An antibody Fv against a Prochlorococcus cupin domain-containing protein

Let's begin with the surface our antibody covers: a patch of strands and loops on a cupin domain-containing protein from Prochlorococcus, where leucines lie among polar and charged side chains.

Here is the target: MQSTKQWDGNFLPHYPTSNAEITVLRITIPAGVNLPLHTHPVISAGVILQGTLQLTLQDGTTRLFNQGAALIETVNTVHTGKSLGPKDTVVLVFCAGSKHLPTTVQVKTQAL

And here is the starting Fv: VH: QITLKESGPTLVKPTQTLTLTCTVSGFSLTLYHVHWIRQPPGKALEWLGVIMMLGKKKYNAAFMSRLTITKDNSKNQVVLTMNNMDPVDTATYYCARSSLPSMALDYWGQGTLVTVSS VL: DIQMTQSPSSLSASVGDRVTITCKASQDVYQLLAWYQQKPGKAPKLLIYDATKLQTGVPDRFSGSGYGTDFTFTISSLQPEDIATYFCQQGHEFPTTFGQGTKLEIK

Predicted starting complex, target first:
Amino acid sequence: MQSTKQWDGNFLPHYPTSNAEITVLRITIPAGVNLPLHTHPVISAGVILQGTLQLTLQDGTTRLFNQGAALIETVNTVHTGKSLGPKDTVVLVFCAGSKHLPTTVQVKTQAL
Amino acid sequence: QITLKESGPTLVKPTQTLTLTCTVSGFSLTLYHVHWIRQPPGKALEWLGVIMMLGKKKYNAAFMSRLTITKDNSKNQVVLTMNNMDPVDTATYYCARSSLPSMALDYWGQGTLVTVSS
Amino acid sequence: DIQMTQSPSSLSASVGDRVTITCKASQDVYQLLAWYQQKPGKAPKLLIYDATKLQTGVPDRFSGSGYGTDFTFTISSLQPEDIATYFCQQGHEFPTTFGQGTKLEIK
Repeated sequence: MQSTKQWDGNFLPHYPTSNAEITVLRITIPAGVNLPLHTHPVISAGVILQGTLQLTLQDGTTRLFNQGAALIETVNTVHTGKSLGPKDTVVLVFCAGSKHLPTTVQVKTQAL
Repeated sequence: QITLKESGPTLVKPTQTLTLTCTVSGFSLTLYHVHWIRQPPGKALEWLGVIMMLGKKKYNAAFMSRLTITKDNSKNQVVLTMNNMDPVDTATYYCARSSLPSMALDYWGQGTLVTVSS
Repeated sequence: DIQMTQSPSSLSASVGDRVTITCKASQDVYQLLAWYQQKPGKAPKLLIYDATKLQTGVPDRFSGSGYGTDFTFTISSLQPEDIATYFCQQGHEFPTTFGQGTKLEIK
């Protein structure tokens, strides 16, 4: 996969200009689990190693990613996800960020 | 005490416009989606549409040309407008809520029967 | 649109019986399926969401199973208050769609 667009169709922001930090994560989401509303302050891309991941924006926009699919995550956009069994979802994620920025920030429902 | 309640006319003549109001309590319209569903007497439920927490709308294509859903978050009201009513539109109309990412409808209003006849 | 086909359309059973209702989707809906109970003159009540998860306050004699296109709703031991029509609903894509319903009677 090669793209300048995030899975929601919007363009990626610029890369960080200083204090670069790469994070690599293997994330396991148990089957049937809903992720909390969250954002990513860093650019990230991933591959579904197992299972199926549903991602949903606050406006209801939804995409599905099956095993073997690659995706480019949204940056600073509130979204949620769901692991669509029957297997747990396993995602390998590469984050291109900066020191002092977290890879994921949860959004409290009261803040919306 | 989460509640939804439909209100509006119970009798409408053919070709007239139906306007129903769903008044909600115990939750914020900025945090939940509100759907409209109808049930003709003795028949299955039919989904009409949804207004989502951020105001985006989705309509069933079968009704899209004559259907409008709006809301006022501060008044806790969701409004259904359906133009050009016909006797086949006679049904009980419900509002119900769901939350991201689910479309399961965990709370329903009691429903209001709307009869379309001369 | 995803069609939801319920079977049977009606059934009659005795108190204490195990009751099984099936729902088939015309396309994969994963586990995004809900079951509702509707008593005469009342709004539907959510019983099961995500195919298998029991809604808060719902008795555990109600259960659901299935994934993809074939789903089953079960009442393990039928009670007199379970007289109702039961509906499935797919929540995978718009328009969300419902089964035609299964009318359950006590004989």

Every structure and outcome here is computed, and none has been confirmed by experiment. Numbering runs sequentially along each chain.

At the outset, the heavy chain covers the target's Gln58 to Gly60 and reaches Asn34 and Thr80, while the light chain gathers around target Lys82 to Pro86. Each round mutates the best design so far, which we call the reference.

1. Light-chain Leu32Arg: a far worse binder, by prediction. The leucine, in CDR-L1, rests against target Lys82 and Leu84, whereas the arginine variant cannot be placed reliably. Trading a hydrophobic contact for a positive charge beside a lysine is the likely problem.

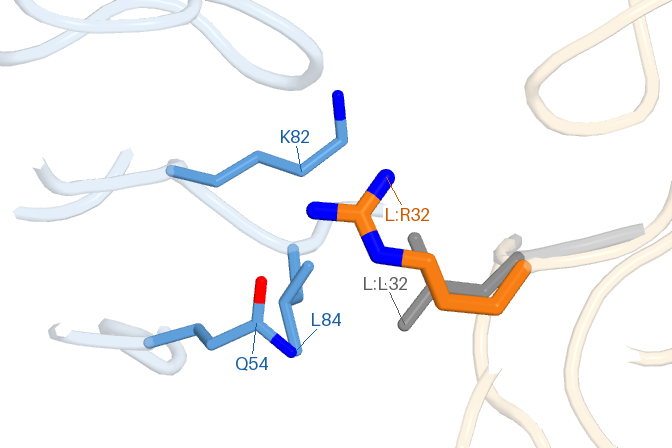
Light-chain Leu32Arg is overlaid on the earlier pose, with the old side chain gray, the new one orange, and target Gln54, Lys82 and Leu84 blue. Throughout, dashed lines are the polar contacts of just the one model drawn; the description keeps to bonds found in a majority of the models.

2. Next to the reference, the heavy-chain Met52Glu variant is predicted to bind far worse. This CDR-H2 methionine lies against target Gly60, and with glutamate no convincing complex emerges. Neighboring target Asp59 may repel the new carboxylate.

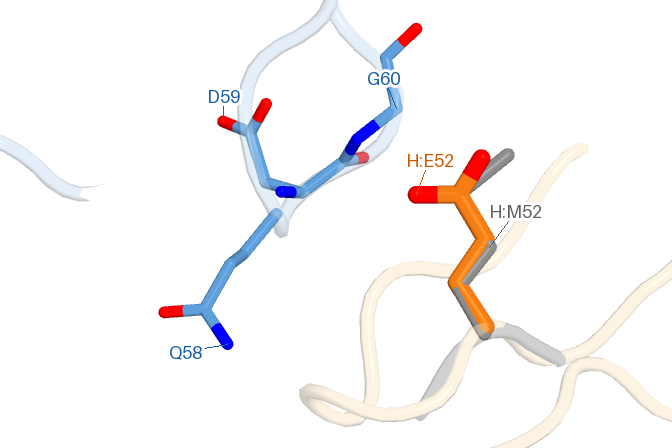
Heavy-chain Met52Glu is overlaid on the earlier pose, near target Gln58, Asp59 and Gly60.

3. Together, heavy-chain Leu31Ile and Leu54Phe and light-chain Asp50Arg sharply decrease predicted affinity. Heavy-chain Leu31 has no stable partner, heavy-chain Leu54 touches target Gln58, and light-chain Asp50 forms a salt bridge with target Lys82. The variant has no dependable pose. We may suspect the charge reversal, but cannot separate it from its companions.

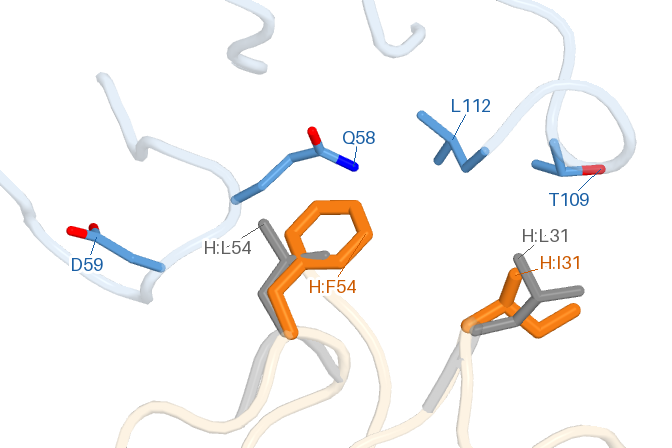
Heavy-chain Leu54Phe and Leu31Ile are overlaid on the earlier pose, with target Gln58, Asp59, Thr109 and Leu112.

4. Relative to the reference, heavy-chain Met52Phe with Leu100Ile seems to favor complex formation in the model. Phe52 keeps target Gly60 and adds Asp59. In CDR-H3, where leucine meets only target Gln58, isoleucine also reaches Leu37, Thr56, Leu57 and Thr80. The broader packing apparently outweighs lost hydrogen bonds to target Thr61, Ser83 and Leu84. We carry both mutations forward.

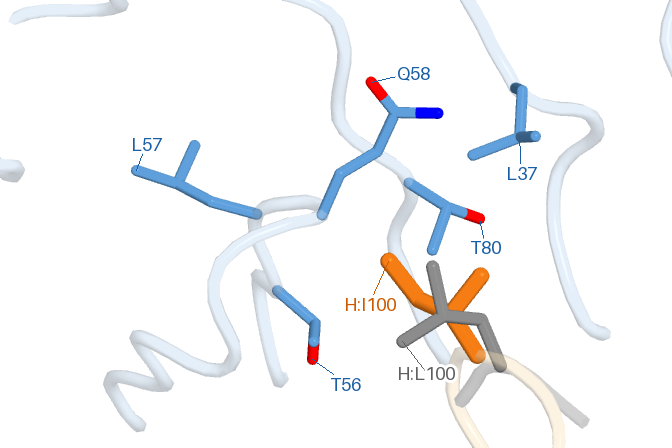
Heavy-chain Leu100Ile is shown among target Leu37, Thr56, Leu57, Gln58 and Thr80.

5. Heavy-chain Tyr32Met: essentially no change in predicted binding. This CDR-H1 tyrosine has no consistent contact, while methionine finds Leu112, the target's last residue. A contact with a chain end may be worth little, and we keep tyrosine.

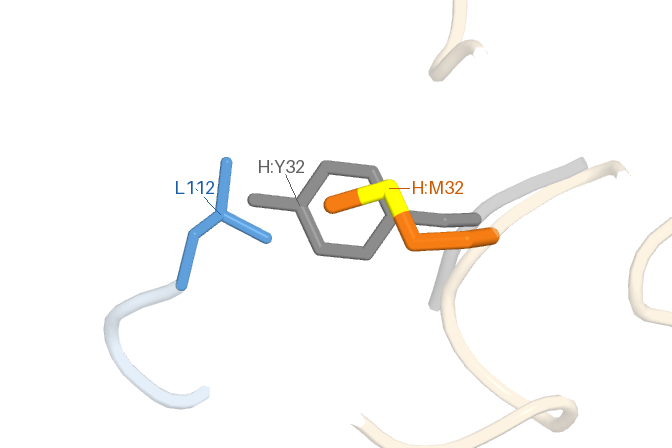
Heavy-chain Tyr32Met appears beside target Leu112.

6. The variant with light-chain Tyr30Phe and Lys53Glu is expected to bind far worse than the reference. Tyr30 leans on target Leu64 and Leu84, and Lys53, in CDR-L2, hydrogen-bonds to the backbone of target Gly32. With both changed, the placement becomes uncertain. Glutamate cannot donate that bond, although this pair alone cannot assign blame.

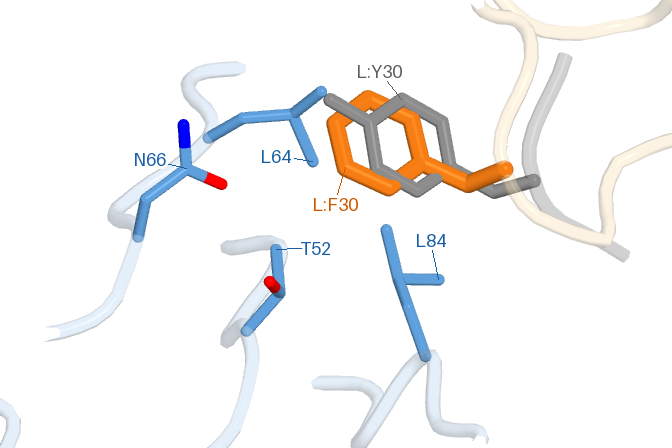
Light-chain Tyr30Phe is drawn with target Thr52, Leu64, Asn66 and Leu84.

7. Within the heavy chain, Leu54Tyr greatly decreases computed affinity. Leucine fits against target Gln58 and Asp59, and the tyrosine variant yields no trustworthy pose. Perhaps the longer, rigid ring lacks room against this loop.

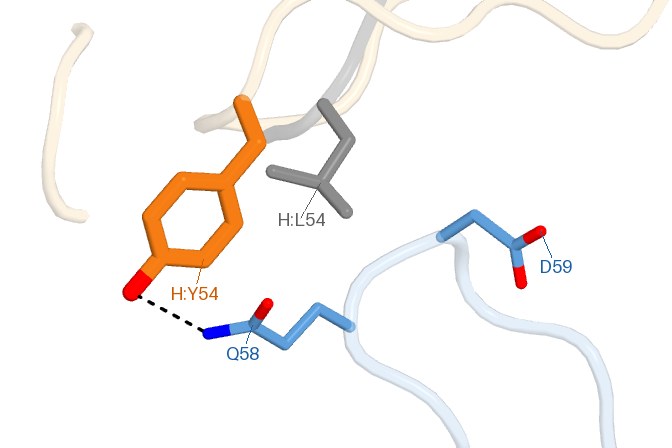
Heavy-chain Leu54Tyr appears with target Gln58 and Asp59.

8. Heavy-chain Pro101Phe seems to favor the modelled complex strongly. Proline touches target Asn34, Thr80 and Lys82. Phenylalanine keeps Asn34 and Thr80, adds Leu37, and makes a backbone hydrogen bond with Lys82. Plausibly the ring buries hydrophobic surface while removing proline frees the backbone to bond. Light-chain Gln31 also regains its hydrogen bond to the backbone of target Ser83. This becomes the reference.

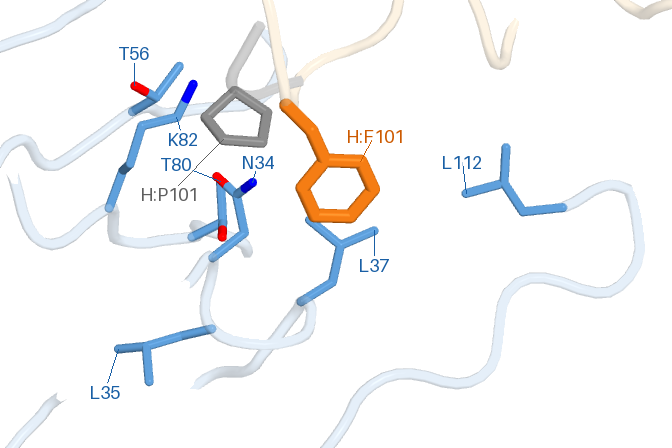
Heavy-chain Pro101Phe is shown with target residues including Asn34, Leu37, Thr80 and Lys82.

9. Heavy-chain Leu31Glu and Ser102Asn with light-chain Gln31Ile: a better predicted binder. Heavy-chain position 31 goes from grazing target Ala111 to resting on Gln110, while position 102 still only brushes target Lys82. Light-chain Ile31 gives up the bond to target Ser83 but stays on Leu84, a natural hydrophobic partner, and light-chain Asp50 now packs against target Lys82. We cannot divide the credit, and all three go forward.

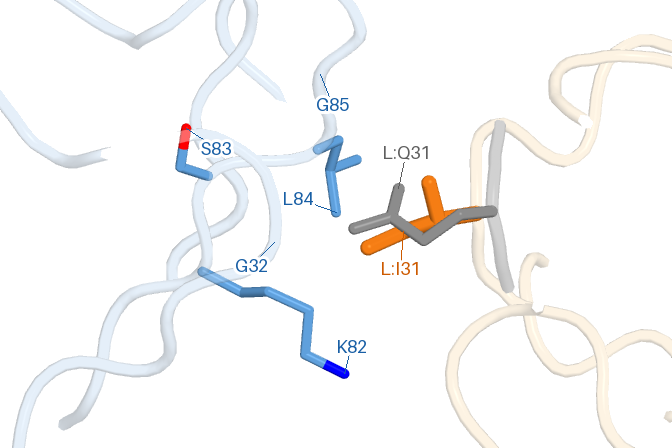
Light-chain Gln31Ile is drawn near target Gly32 and Lys82 through Gly85.

10. Next to the reference, the variant with heavy-chain Ile100His and light-chain Ile31Met and Gln55Met binds far worse in the prediction. Histidine holds target Leu37 and Thr80 but loses Thr56, Leu57 and Gln58, and neighboring heavy-chain Phe101 loses its Leu37 contact and Lys82 bond. Light-chain position 31 still touches target Leu84, and light-chain position 55 remains without a steady partner. That points toward the polar ring fitting poorly, without proving it.

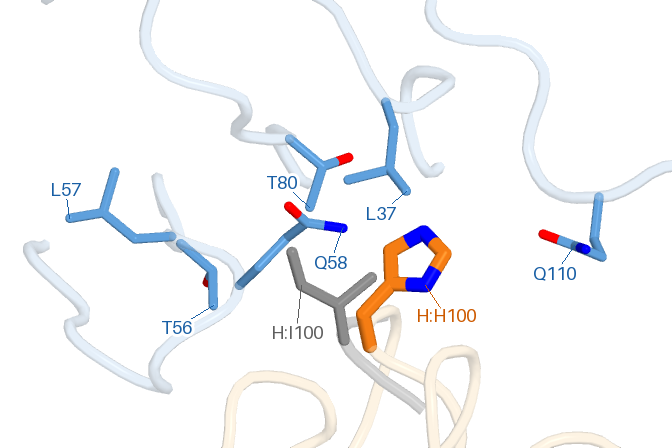
Heavy-chain Ile100His appears with target Leu37, Thr56 through Gln58, Thr80 and Gln110.

11. Within the light chain, Ile31Tyr decreases predicted affinity. Tyrosine retains target Leu84, adds Gly32 and Ser83, and hydrogen-bonds to the Ser83 backbone, so its own contacts don't explain the result. The cost may lie elsewhere: light-chain Asp50 and His92 stop packing against target Lys82 and Leu64, respectively.

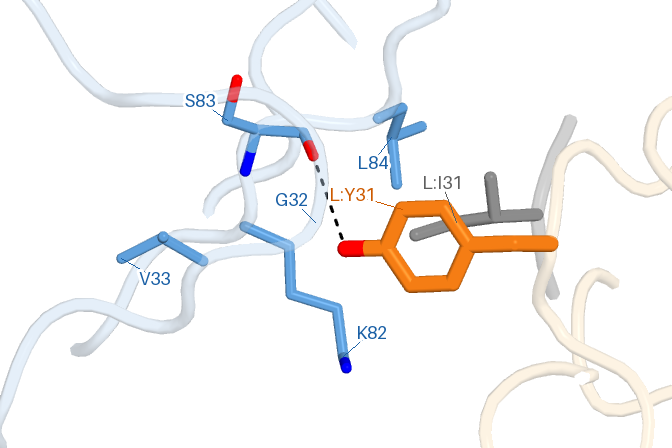
Light-chain Ile31Tyr is shown with target Gly32, Val33 and Lys82 through Leu84.

12. Relative to the reference, heavy-chain Ile100Val and Asn102His with light-chain Leu32Tyr seem to disfavor the computed complex heavily. No reliable pose remains. Valine may underfill the space isoleucine occupies, or tyrosine may crowd target Lys82 and Leu84, where leucine sits. Heavy-chain Asn102 has little contact to lose, but no mutation is isolated here.

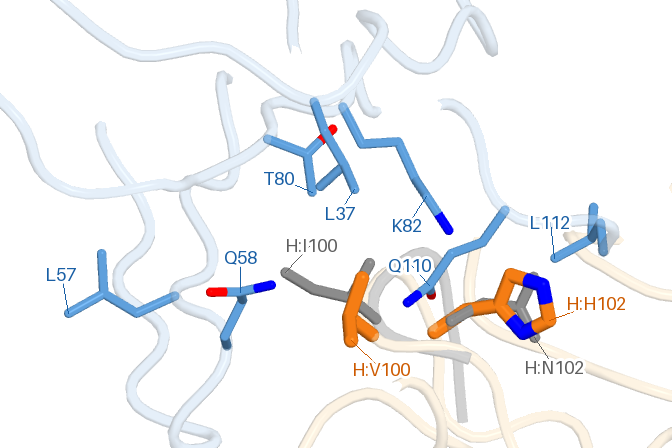
Heavy-chain Ile100Val and Asn102His are overlaid on the earlier pose, near target residues including Leu37, Gln58, Thr80 and Lys82.

13. Heavy-chain Lys56Tyr: a worse binder, as modelled. In the reference, this CDR-H2 lysine both lies against target Asp59 and forms a salt bridge with it. Tyrosine preserves only the packing, suggesting that the charge matters.

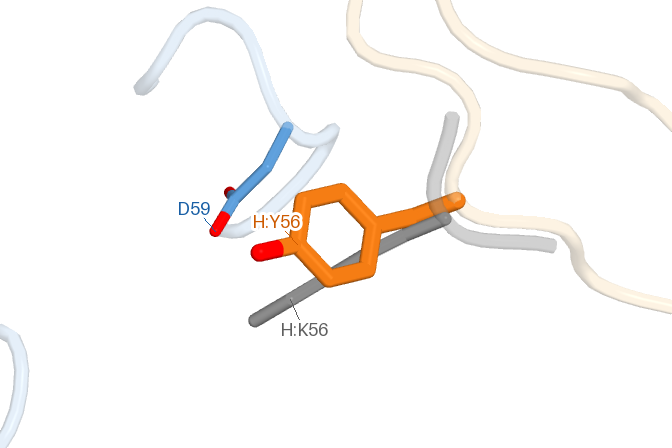
Heavy-chain Lys56Tyr is drawn beside target Asp59.

14. The heavy-chain Phe52Tyr variant is predicted to bind about as well as the reference. Either ring covers target Asp59 and Gly60, so the hydroxyl appears tolerated without adding anything. Phenylalanine stays.

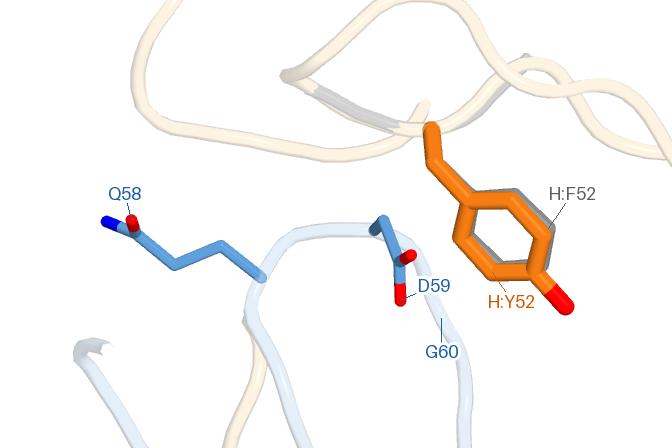
Heavy-chain Phe52Tyr appears with target Gln58, Asp59 and Gly60.

15. Within the heavy chain, Ile100Leu decreases expected affinity. Leucine keeps target Leu37, Thr56, Gln58 and Thr80 but misses Leu57. Heavy-chain Phe101 also slips off target Leu37, and light-chain Leu32 and Asp50 lose their packing against target Lys82. Since leucine and isoleucine are isomers, shape probably makes the difference. This reversal supports isoleucine's share in round 4.

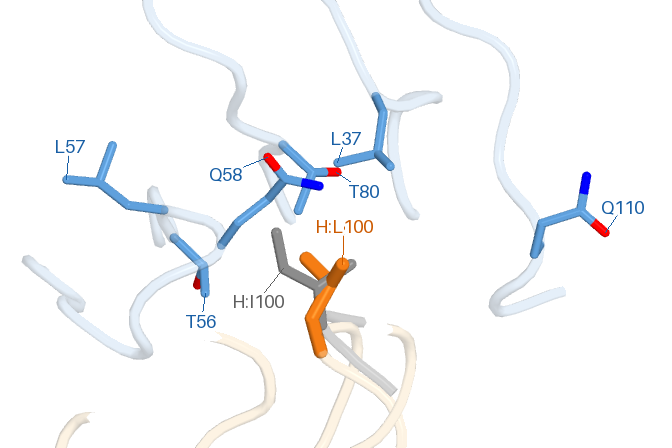
Heavy-chain Ile100Leu is shown with target Leu37, Thr56 through Gln58, Thr80 and Gln110.

16. Tried on the present reference, heavy-chain Tyr32Met seems to leave predicted complex formation about the same. This time tyrosine has a hydrogen bond to the backbone of target Ala111, which methionine exchanges for contact with Leu112. The trade looks even, and tyrosine remains.

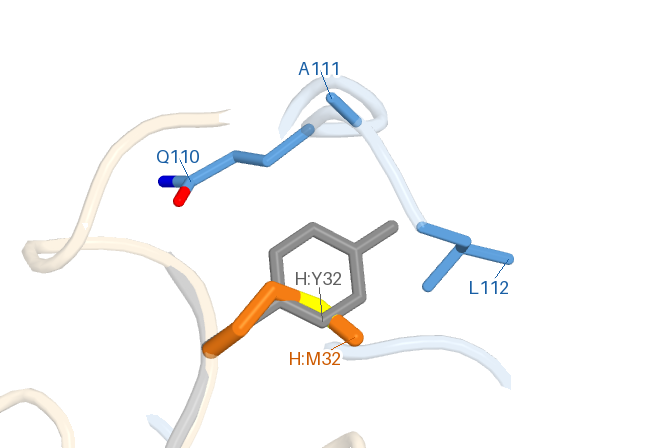
Heavy-chain Tyr32Met is drawn near target Gln110, Ala111 and Leu112.

17. Heavy-chain Asn102Asp with light-chain Tyr30Phe: no real change in predicted binding. Aspartate, like asparagine, hardly reaches target Lys82. Phenylalanine keeps target Leu64 and Leu84 but drops Thr52, and light-chain His92 leaves target Leu64. Unless the mutations offset each other, the hydroxyl is dispensable, making light-chain Lys53Glu the likelier culprit in round 6. Neither mutation is kept.

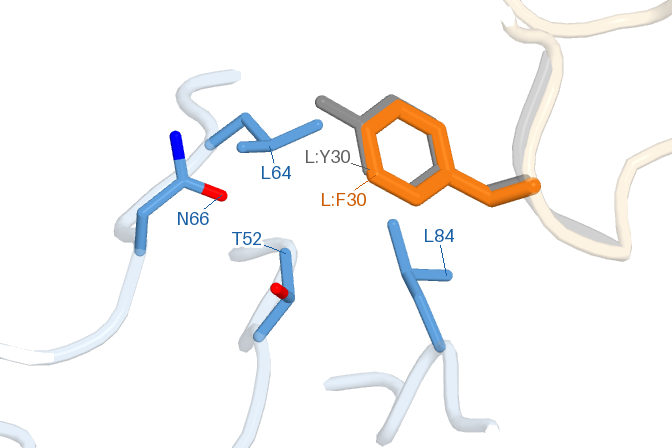
Light-chain Tyr30Phe appears among target Thr52, Leu64, Asn66 and Leu84.

Our best design is therefore the one from round 9, predicted to bind far better than the start. It carries heavy-chain Leu31Glu, Met52Phe, Leu100Ile, Pro101Phe and Ser102Asn, plus light-chain Gln31Ile.

Here is its sequence: VH: QITLKESGPTLVKPTQTLTLTCTVSGFSLTEYHVHWIRQPPGKALEWLGVIFMLGKKKYNAAFMSRLTITKDNSKNQVVLTMNNMDPVDTATYYCARSSIFNMALDYWGQGTLVTVSS VL: DIQMTQSPSSLSASVGDRVTITCKASQDVYILLAWYQQKPGKAPKLLIYDATKLQTGVPDRFSGSGYGTDFTFTISSLQPEDIATYFCQQGHEFPTTFGQGTKLEIK

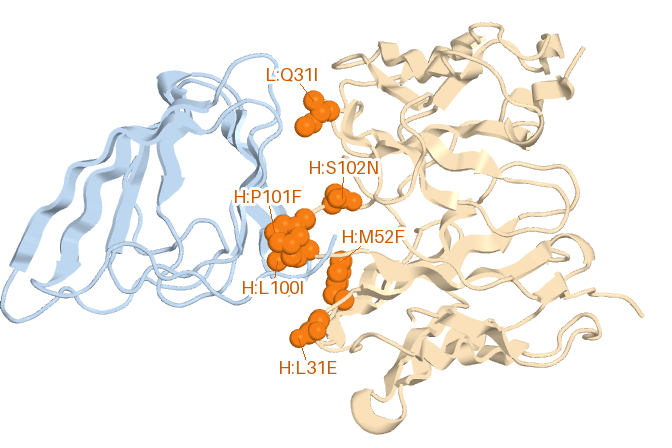
The whole final complex shows the target in pale blue, the binder in pale orange, and side chains that differ from the start as orange spheres.

So what does this target want? In the heavy chain, the predictions favor a hydrophobic CDR-H3, with isoleucine at 100 and phenylalanine at 101 against target Leu37 and Thr80. Along target Gln58 to Gly60, they favor an aromatic ring at heavy-chain 52, leucine at 54 and a positive charge at 56. Heavy-chain 32 and 102 look more forgiving.

In the light chain, the favored design sets a ring at 30 and aliphatic side chains at 31 and 32 around target Leu84, with Asp50 paired to target Lys82 and Lys53 bonded to target Gly32.

Finally, the predictions argue against like charges near target Asp59 or Lys82, against tyrosine at heavy-chain 54 or 56 or light-chain 31, and against reshaping heavy-chain Ile100, even to leucine.